User: The target is a cupin from Bacteroidota.

Target sequence: MTVTKINIKSTLDSISELWKLKEVGRVNNHRLQMIKLKGEFEMHKHDEGDKLFYVLEGTLFLEFPTKEVEEIKEGECVIVPKSLEQKPFSPDGVSLLILELA

Starting nanobody, numbered sequentially along its chain: EVQLVESGGGVVQPGGSLRLSCAASGSGFSKLMMYWYRQAAGIERELIATITASSYKIYVDSVKGRFTISRDNSENTMYLQMNSLRAEDTGLYYCAATYFKDLELYEYWGQGTLVTVSS

Backbone model:
Amino acid sequence: MTVTKINIKSTLDSISELWKLKEVGRVNNHRLQMIKLKGEFEMHKHDEGDKLFYVLEGTLFLEFPTKEVEEIKEGECVIVPKSLEQKPFSPDGVSLLILELA
Amino acid sequence: EVQLVESGGGVVQPGGSLRLSCAASGSGFSKLMMYWYRQAAGIERELIATITASSYKIYVDSVKGRFTISRDNSENTMYLQMNSLRAEDTGLYYCAATYFKDLELYEYWGQGTLVTVSS
């Protein structure tokens, strides 16, 4: 039986590419992932399950089909329900920890 | 491919106004996220305003209430209306744009337009 320790800061520092998910661990049937984002992605949804985004550095914005925008700052997280459309963007860049079904 | 050209810079007295334009060539203007940066002498370029493809606007605190970013997709042009100008607004103003496609972020920059605020 092995305890998995993840150094979030050093792992984040090793990520050099934007928009590329890096799986860093598993918790039950969920994958724990990290990513760096900048700019604006397309409106999309995830039909497999809810998705948790925790902001490690910077600011994440989520635009919804209603044109409302949610701002998630460093140290905050957001849980996006499955099948809810959203468009993530970050003008200055953001680093995220993500939990979602594997 | 996108090319960006700024215009509208010049010399203005404190308290005055200028309107900067950023004309984009190429296709896909309506999908761009667009930005205004400024650079004072000897200082790193700073982001001051952002407008998303859907026209959501974000400003840094130092320009809120004085500057207004806007876009006109029919003219392929972004604007920055600068009011109540101060000496510290002096600098080279750049427009920039990003476009995300095929898991890659494309970034485009103009060459800059000079704004001088002096009495």
């Amino acid at each position: 039986m092995t305890v998995t320790k993840i150094n979030i800061k050093s792992t984040l520092d090793s990520i050099s590419e934007l928009w590329k998910l890096k799986e860093v661990g598993r918790v039950n049937n969920h994958r724990l992932q990290m990513i760096k984002l900048k700019g604006e992605f397309e409106m999309h949804k995830h039909d497999e399950g809810d998705k948790l985004f925790y902001v490690l550095e910077g600011t994440l914005f989520l635009e919804f089909p209603t044109k409302e925008v949610e701002e998630i700052k460093e140290g905050e997280c957001v849980i996006v329900p499955k099948s809810l459309e959203q468009k993530p963007f970050s003008p200055d860049g953001v680093s995220l920890l993500i939990l979602e079904l594997a | 491919e996108v090319q960006l050209v700024e215009s509208g810079g010049g010399v203005v007295q404190p308290g005055g106004s200028l309107r900067l334009s950023c004309a984009a060539s190429g296709s896909g203007f309506s999908k761009l996220m667009m930005y205004w940066y400024r650079q004072a002498a000897g200082i790193e370029r700073e982001l001051i305003a952002t407008i998303t493809a859907s026209s959501y606007k974000i400003y840094v605190d130092s320009v809120k209430g004085r500057f207004t970013i806007s876009r006109d997709n029919s003219e392929n042009t972004m604007y920055l209306q600068m009011n109540s100008l101060r000496a510290e607004d002096t600098g080279l103003y750049y427009c920039a744009a990003t476009y995300f496609k095929d898991l890659e972020l494309y970034e485009y920059w103009g060459q800059g337009t000079l704004v001088t605020v002096s009495s």

Expert: All structures and outcomes here are model predictions, untested by experiment.

User: The binder's T50, in CDR2, rests against the target's loop residue P91. Does T50Q make it a weaker binder?

Expert: Yes, much weaker by prediction. The variant has no reliable pose, so its contacts are unknown. Glutamine may be too long for the space beside P91. The starting design remains the reference.

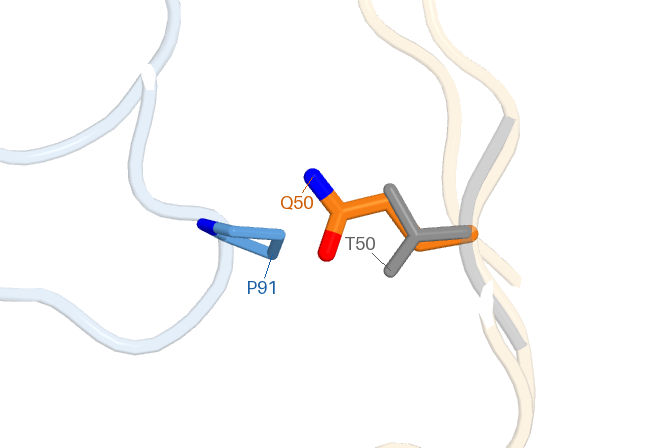
T50Q laid onto the earlier design's pose near target P91, with the old side chain gray, the new one orange and the target blue. Here and below, any dashes link polar atoms that lie close in one sampled model; the text goes by what most predictions agree on, which may be fewer bonds.

User: In CDR3, L105 touches target K38. Is the binder improved by L105F?

Expert: It appears so in the model. F105 keeps that contact and also reaches target L18 and W19, probably because its broad ring covers more of this hydrophobic loop. This variant becomes the reference.

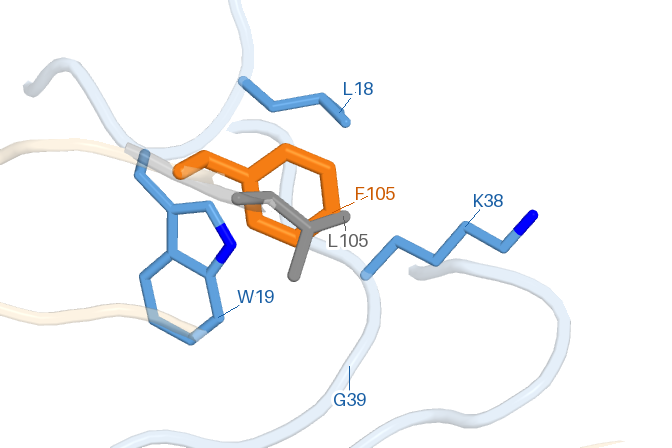
L105F with target L18, W19, K38 and G39.

User: Y35 in CDR1 lies against target P91. Which direction does binding move with Y35F?

Expert: Sharply downward, as predicted, and no dependable pose emerges. Only the hydroxyl is removed, which suggests that it matters, though the contacts do not show why.

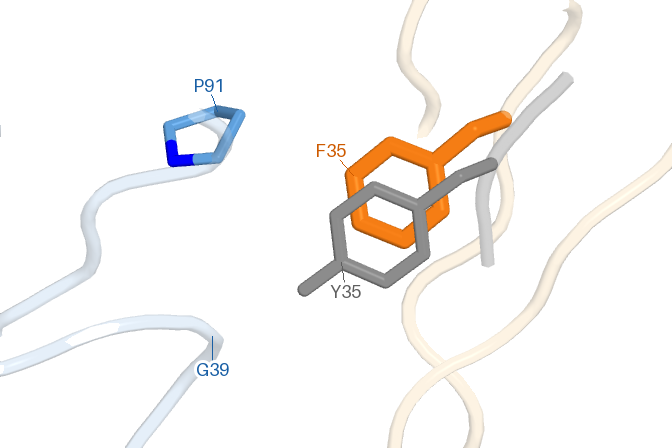
Y35F with target G39 and P91.

User: Y56 in CDR2 covers the target's strand residues V69 and F89. Is binding lower or higher after Y56M?

Expert: Much lower, by prediction. M56 keeps V69 but loses F89, the pose shifts, and binder I58 leaves target P91. A flat, rigid ring seems to brace this region better than a flexible chain.

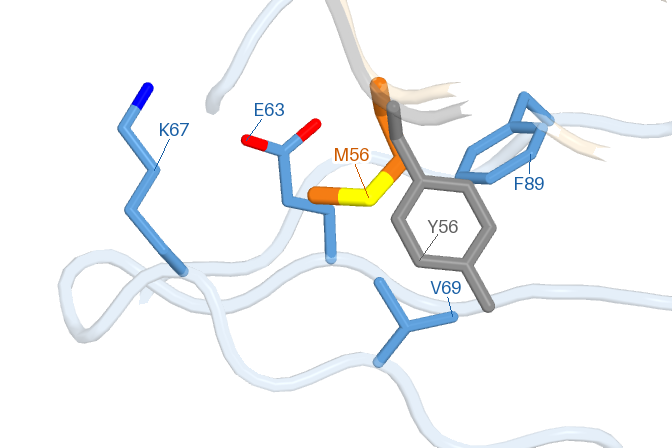
Y56M with target E63, K67, V69 and F89.

User: Binder Y35 meets target P91, and binder F105 meets target L18, W19 and K38. By your best estimate, does Y35W+F105Y strengthen, weaken or preserve binding?

Expert: It weakens it greatly, by this estimate. Yet W35 touches target G39 and P91 and hydrogen-bonds to the P91 backbone, while Y105 keeps the same partners. These contacts do not explain the loss, and this variant alone cannot separate the changes.

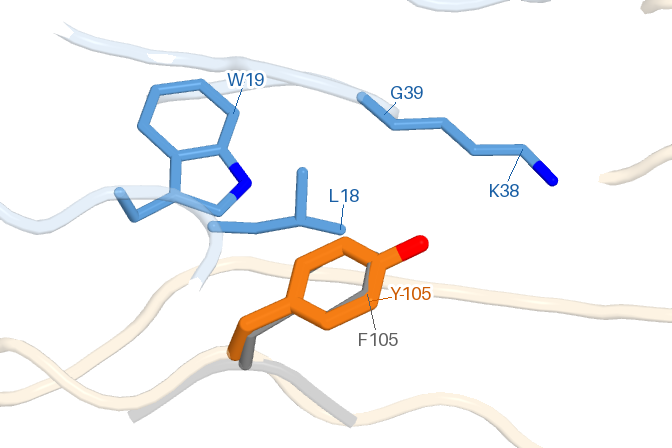
The F105Y change with target L18, W19, K38 and G39.

User: In CDR2, T52 touches target F89, and I58 touches target F61 and P91. After T52L+I58F, does the binder bind more or less avidly?

Expert: Far less avidly, the model suggests, with no trustworthy pose. Both side chains grow and may crowd the target's aromatic surface, but either could be responsible.

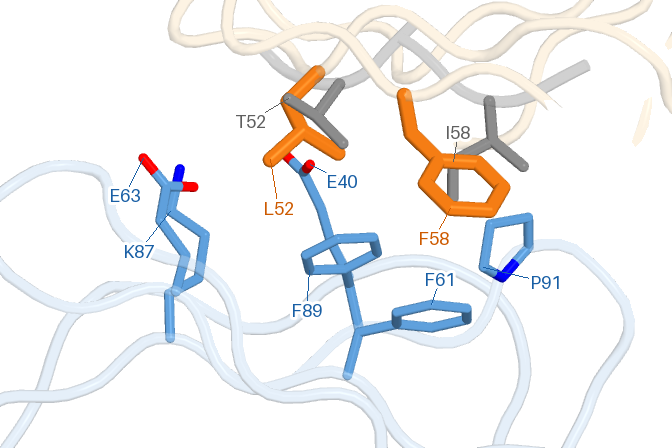
T52L+I58F with target E40, F61, E63, K87, F89 and P91.

User: Does T52L alone, replacing the threonine against target F89, weaken the binder?

Expert: Yes, predicted binding is far weaker, again without a reliable pose. Leucine is larger and lacks threonine's hydroxyl, and either difference could matter. Since T52L suffices for a large loss, the effect of I58F stays unknown.

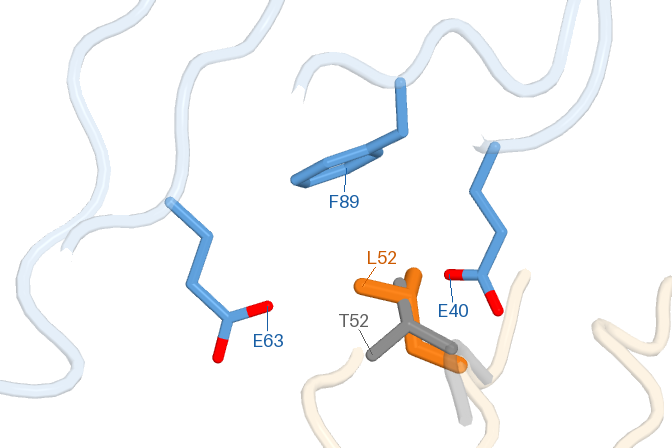
T52L with target E40, E63 and F89.

User: Binder T52 sits on target F89, and the backbone of binder A53 hydrogen-bonds to target E40. Is the binder improved by T52K+A53H?

Expert: It appears not; computed binding worsens greatly, and the binder cannot be placed with confidence. Added bulk is a plausible cause, though neither change can be singled out.

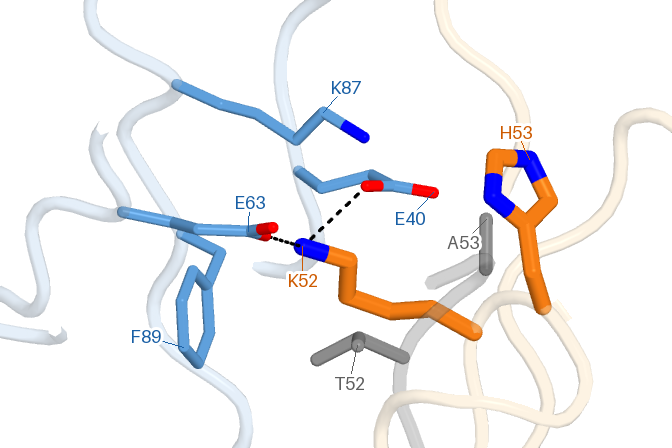
T52K+A53H with target E40, E63, K87 and F89.

User: Binder A53 holds target E40 only through its backbone. Which way does binding move with A53T?

Expert: Upward, in the prediction. T53 keeps the backbone bond, nestles against E40, and adds hydrogen bonds to target E40 and K87. Framework L47 also gains contact with target D92. A hydroxyl can both donate and accept hydrogen bonds, which likely suits a spot between opposite charges. A53T joins the reference.

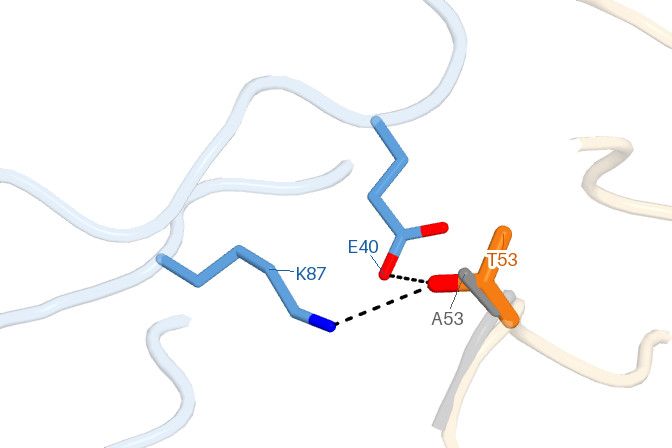
A53T with target E40 and K87.

User: With binder T53 now linking target E40 and K87, is binding lower or higher after T53D?

Expert: Far lower, as modelled. D53 forms a salt bridge with K87, but loses the bonds to E40 and puts a negative charge beside it. Those costs probably outweigh the new attraction.

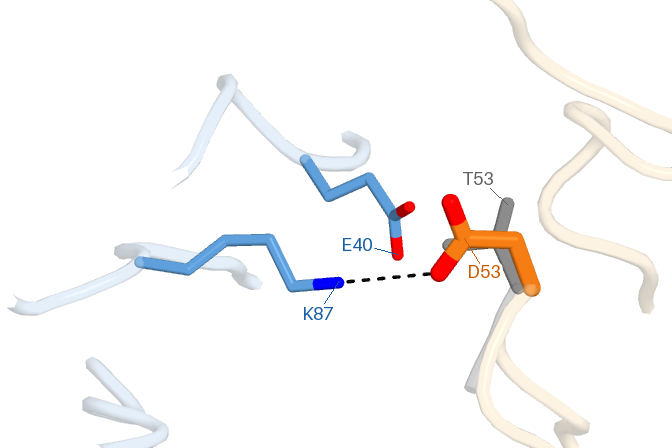
T53D with target E40 and K87.

User: S55 in CDR2 has no lasting target contact. Would you estimate that S55G strengthens, weakens or preserves binding?

Expert: Strengthens, by this estimate. G55 makes no steady contact either, although binder Y37 gains a hydrogen bond to target K38. Glycine may let the loop turn more easily, but the local contacts offer no explanation. S55G is carried forward.

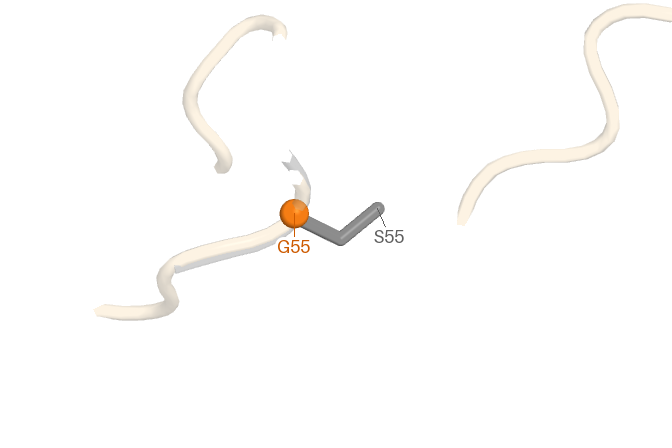
S55G, with no target residue near enough to draw.

User: L103 in CDR3 also lacks a steady target contact. After L103G, does the binder bind more or less avidly?

Expert: Apparently neither; predicted binding looks unchanged. G103 also stays off the target, so this side chain seems to contribute little here. The reference keeps leucine.

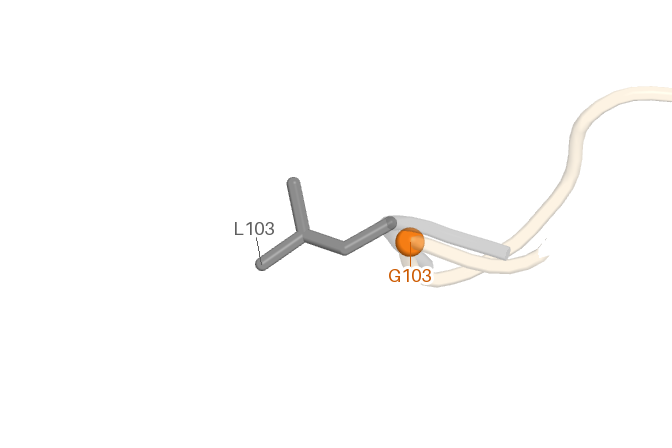
L103G, with no target residue close enough to show.

User: Binder F105 lies against target L18, W19 and K38. Does F105Y by itself make the binder weaker?

Expert: No, modelled binding is about the same, and F105 stays. Tyrosine touches the same residues, so the shared ring seems to be what counts. This points to Y35W as the likely problem in Y35W+F105Y, although the reference has changed since then.

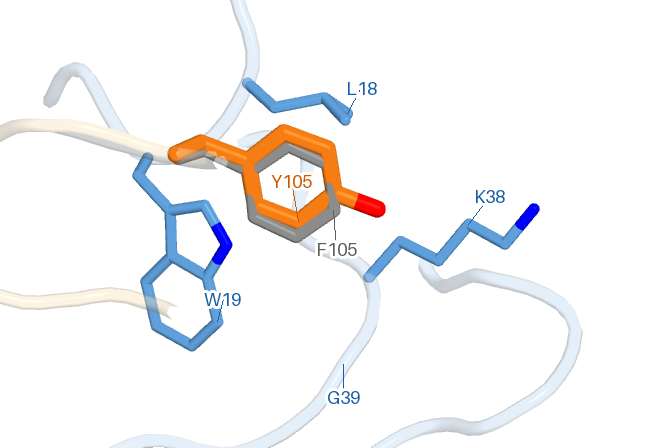
F105Y with target L18, W19, K38 and G39.

User: K57 in CDR2 has no stable target contact, while F100 in CDR3 touches target W19 and F41. Is the binder improved by K57T+F100V?

Expert: It appears so, by prediction. T57 still has no steady contact, while V100 keeps W19 and F41 and adds target E40. Binder L103 now reaches W19 and F41 too, and binder E104 forms a salt bridge with target K20, though binder Y37 loses its bond to target K38. The smaller valine may let CDR3 settle closer, but neither change is isolated. Both enter the reference.

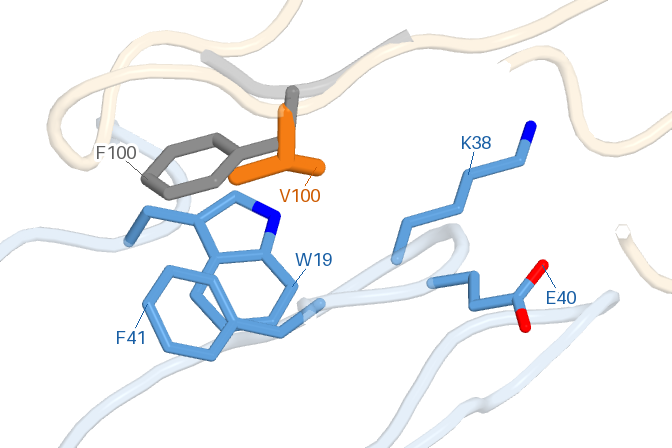
The F100V change with target W19, K38, E40 and F41.

User: Now that binder L103 touches target W19 and F41, which direction does binding move with L103D?

Expert: Nowhere; the prediction stays about flat. D103 trades those contacts for a backbone hydrogen bond to target K20, and binder V100 loses target E40. The gain may offset the losses, or the leucine's packing may matter little. L103 stays.

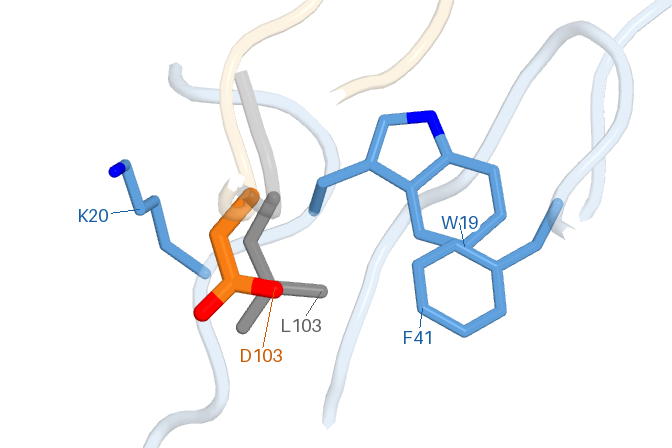
L103D with target W19, K20 and F41.

User: M33 in CDR1 sits among target G39, E40, F89 and P91. Is binding lower or higher after M33R?

Expert: Much lower in the model, with no credible pose. Although E40 offers an opposite charge, this site probably needs methionine's nonpolar packing, and burying a bulky charged group is costly.

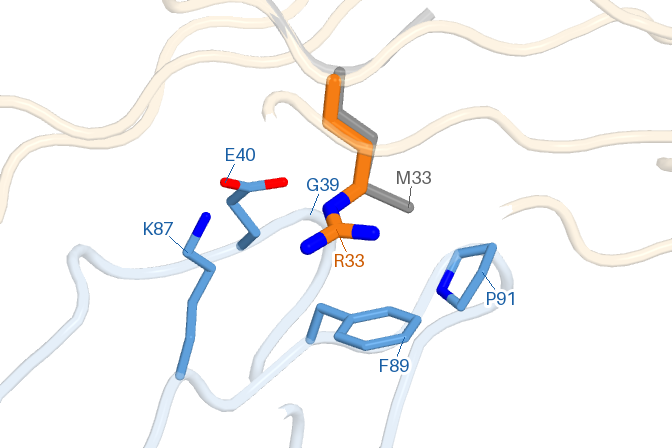
M33R with target G39, E40, K87, F89 and P91.

User: Returning to binder L103, against target W19 and F41, what is your estimate for L103M: stronger, weaker or preserved binding?

Expert: Preserved, by this estimate. M103 touches the same residues, and binder Y37 regains its hydrogen bond to target K38. One hydrophobic chain seems to stand in for another at a tolerant position. The reference is unchanged.

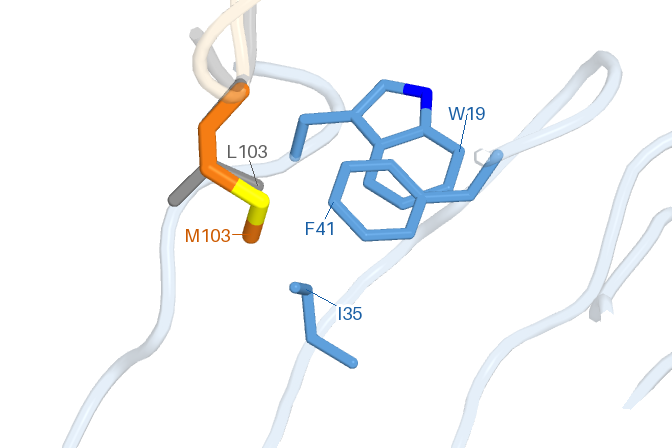
L103M with target W19, I35 and F41.

User: Binder T52 still rests on target F89. After T52L in the current reference, is binding more or less avid?

Expert: Less avid, the model suggests, though the drop is milder than before. L52 touches target E40 and F89, but binder I58 loses target P91 and binder V100 loses E40. Leucine seems to fit only by displacing other contacts.

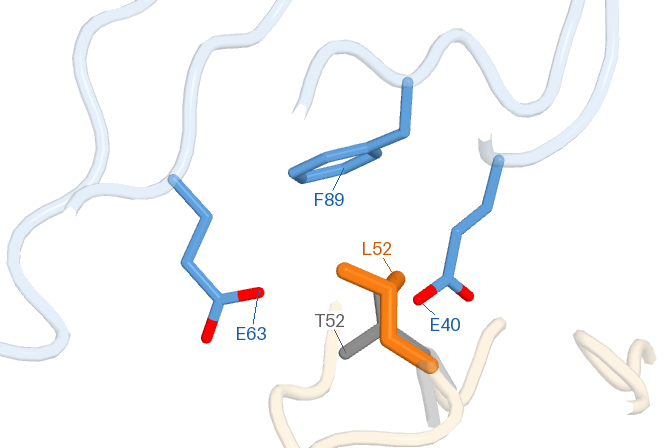
T52L with target E40, E63 and F89.

User: Which design is best overall, and what does this target want from a binder?

Expert: The best carries A53T+S55G+K57T+F100V+L105F. It is predicted to bind far better than the start, with a confidently modelled interface.

Its sequence: EVQLVESGGGVVQPGGSLRLSCAASGSGFSKLMMYWYRQAAGIERELIATITTSGYTIYVDSVKGRFTISRDNSENTMYLQMNSLRAEDTGLYYCAATYVKDLEFYEYWGQGTLVTVSS

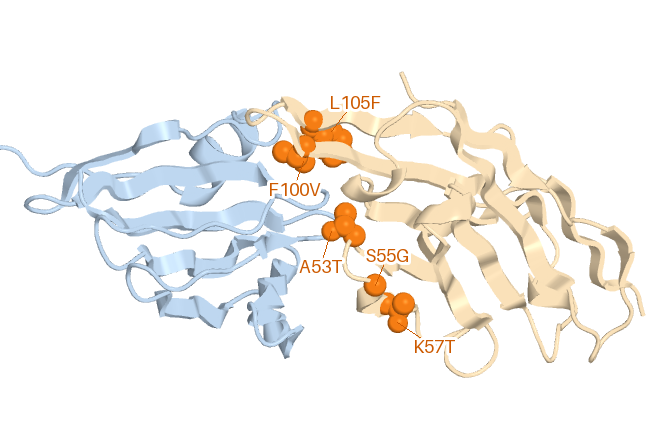
The whole final complex, with the target pale blue, the binder pale orange and side chains that differ from the start as orange spheres.

The predictions favor a close fit around target F89 and P91, carried by binder M33, Y35, T50, T52, Y56 and I58. Among the residues compared, they prefer nonpolar methionine at 33, tyrosine at 35 and 56, and compact threonine at 50 and 52. Binder position 53 does best with a small, neutral hydrogen-bonding side chain between target E40 and K87, and glycine is favored at 55.

In CDR3, they favor an aromatic ring at 105 against target L18, W19 and K38. Binder V100, favored together with T57, lies against target W19, E40 and F41, while binder E104 and E107 pair with target K20 and K38, respectively. Binder position 103 accepts varied chemistry.

The predictions argue against giving the binder longer side chains at 50 or 52, arginine at 33, phenylalanine and probably tryptophan at 35, a flexible chain in place of the ring at 56, or a negative charge at 53.